# Nanobody design against an AMP-binding enzyme C-terminal domain

Greasy side chains, strand backbone and charges of both signs lie close together on this site, so a binder has to bury hydrophobic surface without stranding polar groups. The target was an AMP-binding enzyme C-terminal domain-containing protein from Euteleosteomorpha, possibly a single domain of it. All structures and binding outcomes here were predicted in silico, not measured.

Target: MIIRRGENIYPAEIEQFLHTHPKVQEAQVIGVRDERMGEQVCACIRLKEGQDCSREEIRDFCKGQISHFKIPHYVCVCDSYPLTASGRSRRSN

Starting nanobody: QVQLQESGGGLVQAGGSLRLSCAASGSISRILGMGWYRQAPGKEREFVAGIIGDGRINYADSVKGRFTISRDNAKNTVYLQMNSLKPEDTAVYYCAVMKVYDYDDDDGVLRARNYWGQGTQVTVSS

In silico complex, binder last:
């Protein structure tokens, strides 16, 4: 759970939405601390094979679909996810 | 640059406990998470435990129920409480910090990378 300006942000909600993007294989949403900006939302994304994607493409996909304050400020492309046993998120559904 | 200072390793008898600490200093902005990996002789480095920026915690199956990871955000420090230690836990334990890497602006997509400590030896005797 990420808390910004008294609002709860649930990473799983954003992750589930990002998985609907046609280029996204897996997404993990993480709160990060920025010295100037405070806590920000980071989307760590593994793309489907052969795909290419910009930060603005991900953010534009979110606009109008989720609340503006939940839209990831940072987008990182990752081959493996941070600090997990397999290096990727598990998906059961 | 981020600097990592590990402590708490040593020699302990089976069934014993140790507490590892890792403090991050220097360039600590945009940390995605902190955690611990370990490497036994002749084996690949393997994930042990991690805590990410929103507080979610992951453990390797082999340590679940025996190890506890915790974090002090004010000190940028992660701890690993290791209980019920087994000889199989013998390894060099490495602190890891994963951070957003700033310098991929060609397409606006950032990268993340791990930064590693020097490692601390944990030896569990029978």
């Amino acid at each position: 759970m990420i808390i910004r300006r008294g609002e709860n942000i649930y990473p799983a909600e954003i992750e589930q939405f990002l998985h609907t993007h046609p280029k996204v294989q897996e997404a993990q949403v993480i709160g990060v601390r920025d010295e100037r900006m405070g806590e920000q939302v980071c989307a760590c994304i593994r793309l489907k094979e052969g795909q290419d994607c910009s930060r603005e493409e991900i953010r534009d996909f979110c606009k109008g679909q989720i609340s503006h304050f939940k839209i990831p400020h940072y987008v990182c492309v990752c081959d493996s996810y941070p600090l997990t046993a397999s290096g990727r998120s598990r998906r059961s559904n | 640059q981020v600097q990592l200072q590990e402590s708490g390793g040593g020699l302990v008898q089976a069934g014993g406990s140790l507490r590892l600490s890792c403090a991050a200093s220097g360039s600590i902005s945009r940390i995605l998470g902190m955690g611990w990996y370990r490497q036994a002789p002749g084996k690949e480095r393997e994930f042990v435990a991690g805590i990410i920026g929103d507080g979610r915690i992951n453990y390797a199956d082999s340590v679940k129920g025996r190890f506890t990871i915790s974090r002090d955000n004010a000190k940028n420090t992660v701890y690993l409480q290791m209980n019920s230690l087994k000889p199989e836990d013998t390894a060099v334990y490495y602190c890891a910090v994963m951070k957003v890497y700033d310098y991929d602006d060609d397409d606006g997509v950032l990268r993340a990378r791990n930064y590693w400590g020097q490692g601390t030896q944990v030896t569990v005797s029978s």

Numbering is sequential along each chain rather than following an antibody scheme. Changes refer to the nanobody, and each variant was compared with the reference, the best design up to that point.

## V100R

V100 in CDR3 packed on target C76. With arginine, the variant ranked worse. No reliable pose emerged, but a long, charged side chain probably suits this nonpolar spot poorly.

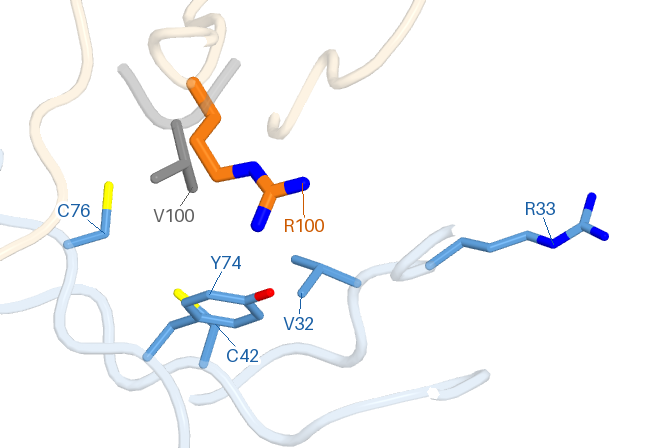
V100R near target V32, R33, C42, Y74 and C76, with the old side chain gray, the new one orange and target residues blue. Each close-up shows one of several predicted models, with close polar atoms joined by dashes; a bond that most other predictions lack is treated as absent in the text.

## N58A

N58 in CDR2 lay against target T84. Alanine left predicted binding essentially unchanged. It touched target L83 instead, suggesting that the amide was dispensable in this pose.

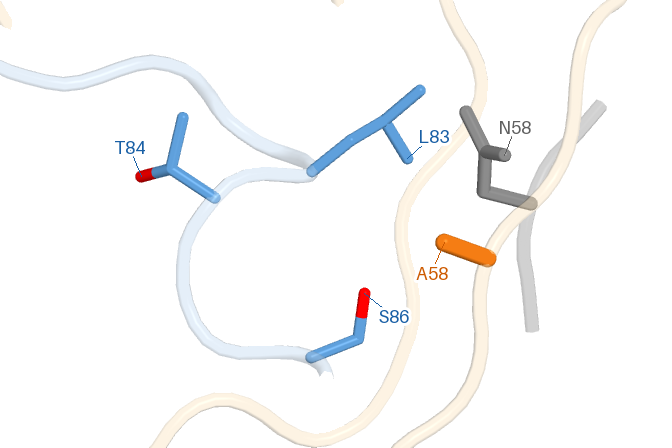
N58A beside target L83, T84 and S86.

## S29A

S29 in CDR1 touched target E35 and hydrogen-bonded to its backbone. The alanine variant ranked about level. It kept the packing without the hydrogen bond, which apparently contributed little.

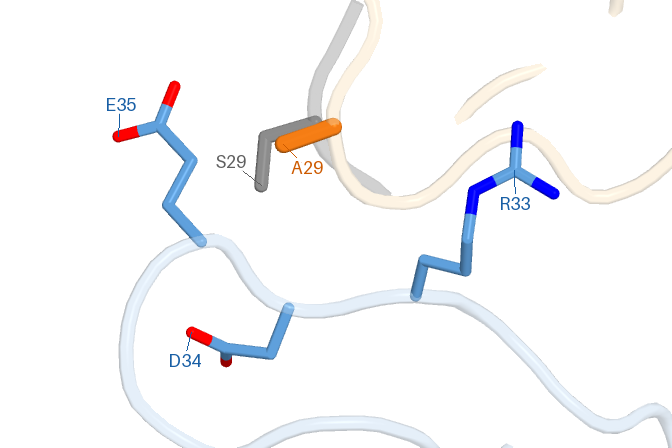
S29A beside target R33, D34 and E35.

## L110R

L110 in CDR3 packed on target Y74 and paired backbones with target V75. Predicted affinity held roughly steady with arginine. The Y74 contact vanished and the pairing moved to target V77, so main-chain bonding may have mattered more than the leucine itself.

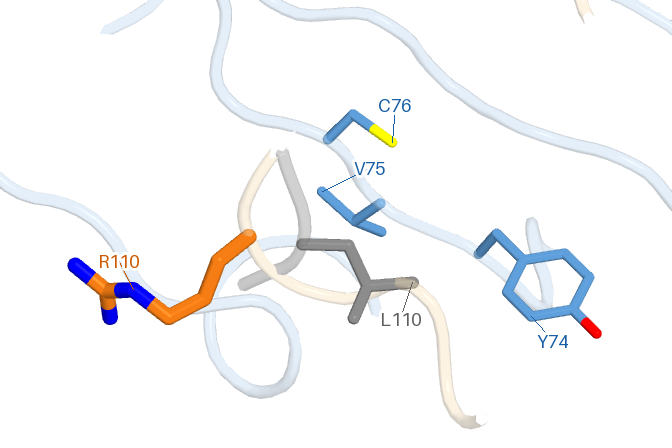
L110R beside target Y74, V75 and C76.

## L32P and V109S

L32 in CDR1 covered target I30, V32, C42 and C44, while V109 in CDR3 met target S54, R55, C76 and V77. The pair was strongly disfavored by the calculation, and the pose was uncertain. Lost hydrophobic packing or proline's backbone constraint could have been responsible.

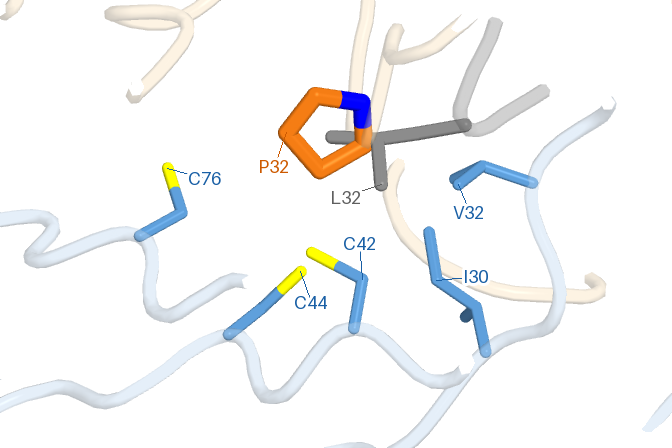
L32P near target I30, V32, C42, C44 and C76.

## I28F

I28 in CDR1 only grazed target E35. Phenylalanine made no appreciable difference to predicted binding. The ring found no lasting partner, as might be expected at the rim of an interface.

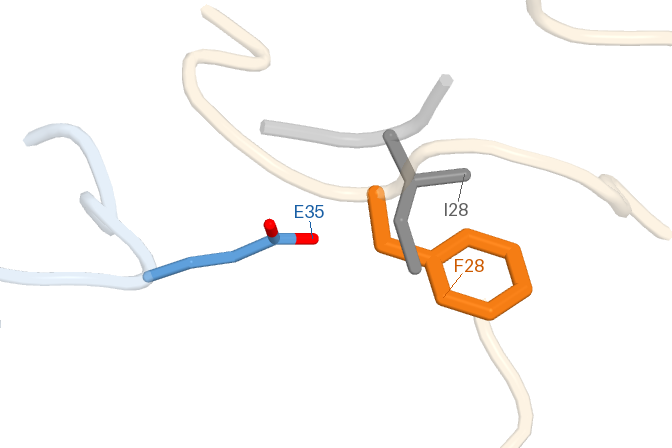
I28F near target E35.

## R30Y and V100R

R30 in CDR1 paired backbones with target R33 and packed on target Y74, and V100 touched target C76. Predicted affinity fell, with no dependable pose. V100R had been unfavorable alone, so the tyrosine's own effect remained unclear.

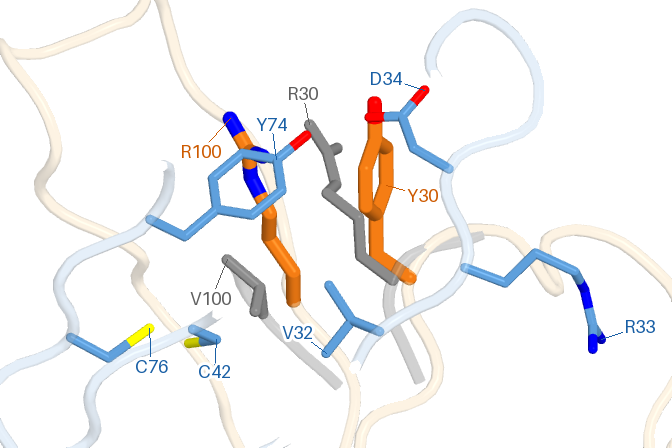
R30Y and V100R laid onto the reference pose, near target V32, R33, D34, C42, Y74 and C76.

## L32V and G50Y

L32 covered the hydrophobic patch around target I30, and G50 in CDR2 brushed target L83. This variant ranked about the same. In a shifted pose, the valine met target I30 and L83, and the tyrosine target P82 and L83. Framework F47 lost target L83 and T84 but gained P82, so gains and losses may have cancelled.

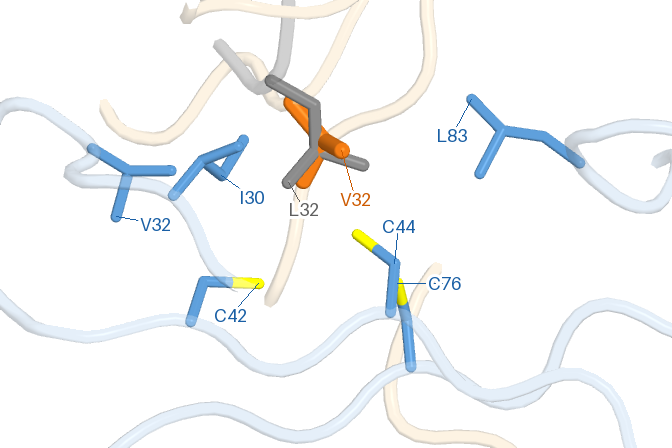
L32V among target I30, V32, C42, C44, C76 and L83.

## R56S and G108D

R56 in CDR2 formed a salt bridge with target E15 and a hydrogen bond to the backbone of target V29. G108 in CDR3 made slight contact with target R55 and V75. Together, the changes were predicted to destabilize the complex, and no pose was trustworthy. Serine can match neither arginine's reach nor its charge, a plausible cause that this pair did not isolate.

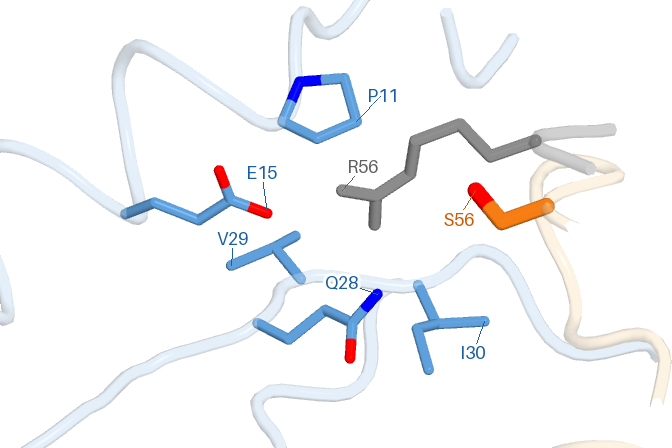
R56S near target P11, E15, Q28, V29 and I30.

## I51P and L110V

I51 in CDR2 scarcely reached target L83, while L110 engaged target Y74 and V75. Predicted binding was reduced, and the pose was unresolved. Proline lacks a backbone NH and may have disturbed the strand leading into CDR2, though the valine could also have contributed.

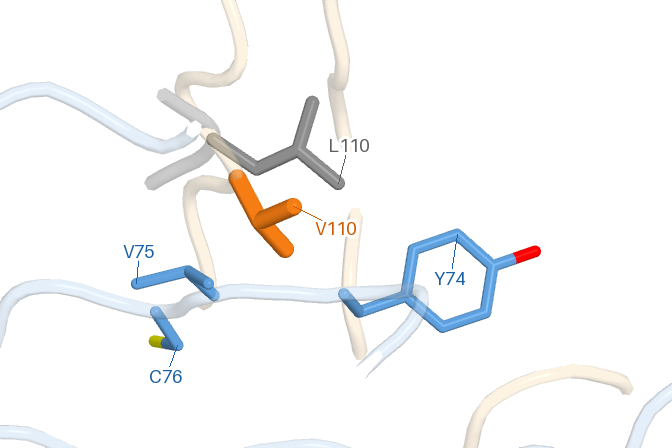
L110V near target Y74, V75 and C76.

## R30W and G33P

R30 engaged target R33 and Y74, and G33 in CDR1 lightly touched target L83. The variant ranked far worse and gave no convincing pose. A bulky indole or a rigid proline replacing flexible glycine might have distorted the loop.

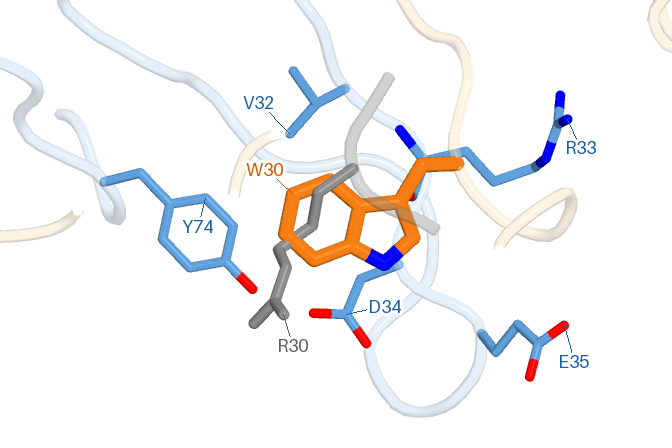
R30W laid onto the reference pose, near target V32, R33, D34, E35 and Y74.

## M98F

M98 in CDR3 rested on target P82. Phenylalanine was favored by the calculation, and this variant replaced the starting design as the reference. The ring reached target C44, C78, P82 and L83, probably filling that hydrophobic patch more fully. Nanobody A112 gained backbone pairing with target V77, although R30 lost its contacts and D54 came close to the like charge of target E39.

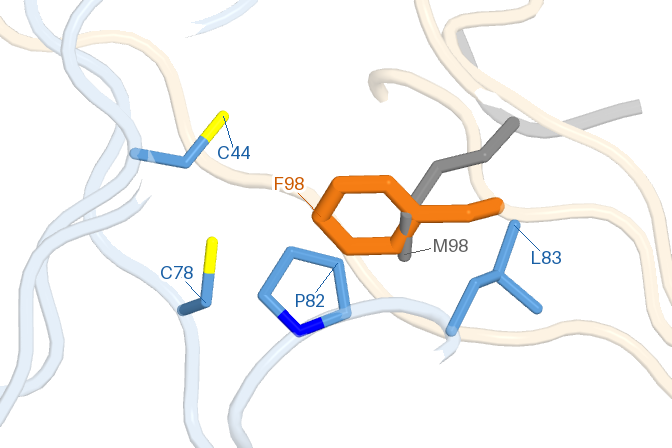
M98F among target C44, C78, P82 and L83.

## D54V and G108D

D54 in CDR2 lay against the acidic target E39, and G108 skimmed target R55 and V75. Predicted affinity rose sharply, and both changes were carried forward. The valine packed on target G31, V32, R33 and E39 and paired backbones with G31, while the aspartate formed a salt bridge with target R55. Removing a repulsion and adding an attraction probably both helped, but neither was tested alone. G108D had earlier fared poorly alongside R56S, so its context may matter.

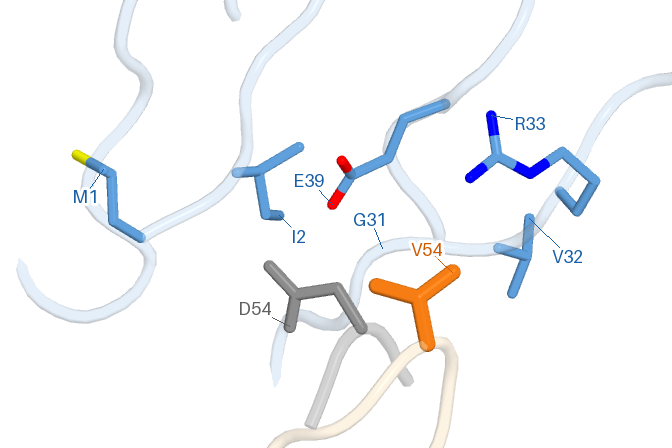
D54V near target M1, I2, G31, V32, R33 and E39.

## F98W

In the new reference, F98 packed on target C78, P82 and L83. Tryptophan ranked worse. It met target I30, C44, Y81 and P82, while nanobody V54 lost its backbone bond to target G31 and its packing on target G31 and V32. The larger ring may have nudged CDR2 off that strand.

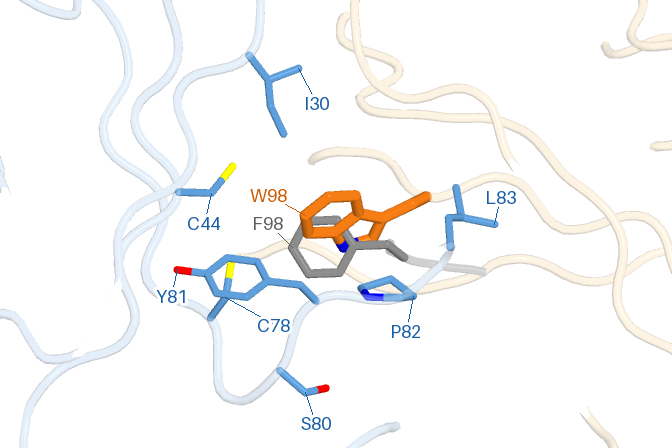
F98W among target I30, C44, C78, S80, Y81, P82 and L83.

## G55D and F98M

G55 in CDR2 had no persistent contact, and F98 sat on target C78, P82 and L83. Predicted binding improved, making this variant the reference. The aspartate only brushed target M1. The restored methionine kept the ring's partners, while nanobody N114 and W116 gained packing on target Y81. Methionine's flexibility may have suited the interface as it now stood, but the aspartate's share of the gain was unknown.

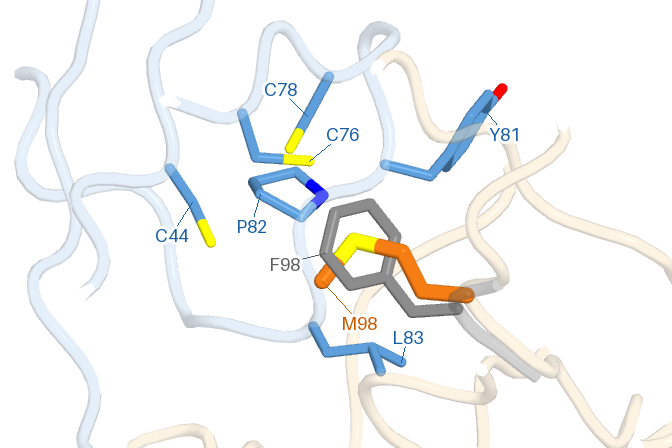
F98M among target C44, C76, C78, Y81, P82 and L83.

## V100P

By now V100 made only marginal contact with target C76. Proline was predicted to destabilize the complex greatly. It had no stable contact, nanobody R56 lost a hydrogen bond to target Q28, and nanobody D107 left target C53. A loss this large from so lightly engaged a position suggests that proline altered the shape of CDR3.

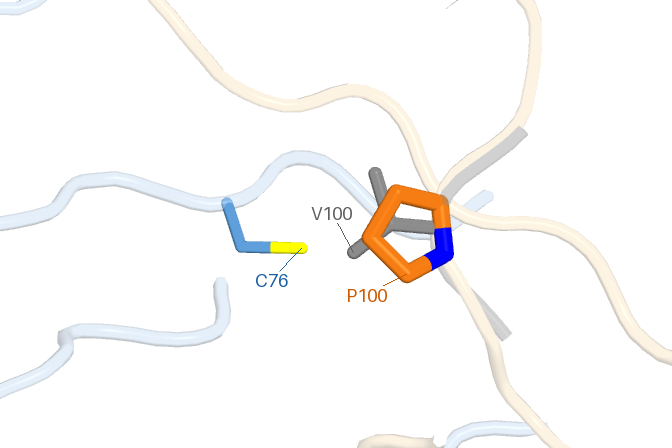
V100P near target C76.

## L32I

L32 also only grazed target C76 at this stage. With isoleucine, predicted affinity fell. The new side chain brushed target C44 and C76, and nanobody R56 gained packing on target I30. These contacts did not explain the decline.

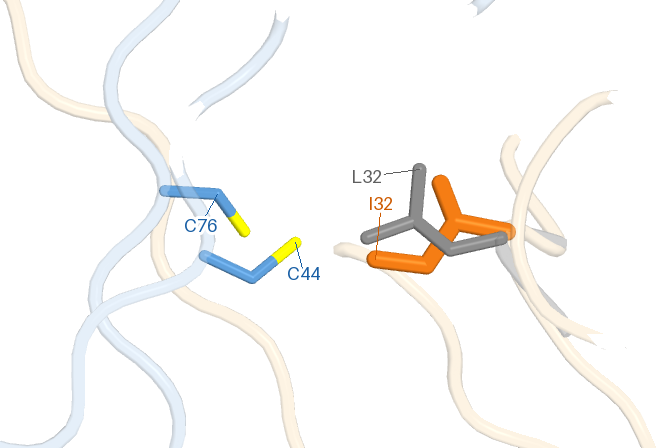
L32I near target C44 and C76.

## Final design

The best design carried D54V, G55D and G108D, with position 98 back at methionine. It ranked far better than the start, and its interface was modelled with confidence.

Final nanobody: QVQLQESGGGLVQAGGSLRLSCAASGSISRILGMGWYRQAPGKEREFVAGIIGVDRINYADSVKGRFTISRDNAKNTVYLQMNSLKPEDTAVYYCAVMKVYDYDDDDDVLRARNYWGQGTQVTVSS

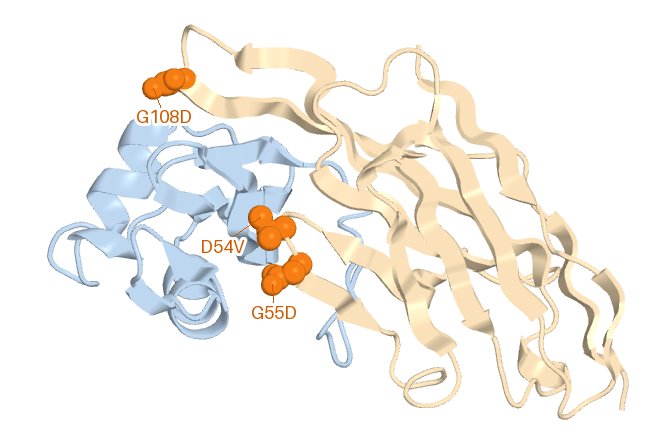
The final complex, with the target pale blue, the nanobody pale orange and side chains that differ from the start as orange spheres.

## What the target wants

The predictions favored hydrophobic cover over target C78, Y81, P82 and L83, supplied by nanobody Y37, F47, I52, M98 and W116. Position 98 suited methionine or phenylalanine, depending on its surroundings, better than tryptophan.

Backbone pairing ran along CDR3, with L110 and A112 bonding to target V75, V77 and D79, and V109 packing alongside. In CDR2, the favored design placed a small nonpolar side chain at 54, pairing with target G31 and keeping negative charge away from target E39. Its salt bridges called for arginine at 56 against target E15, aspartate at 108 against target R55, and arginine at 111 against target D52.

The calculation disfavored arginine or proline at 100, isoleucine at 32, every variant that introduced proline, and the pair that removed R56. Single changes at 28, 29, 58 and 110 were tolerated in the starting design but brought no predicted gain.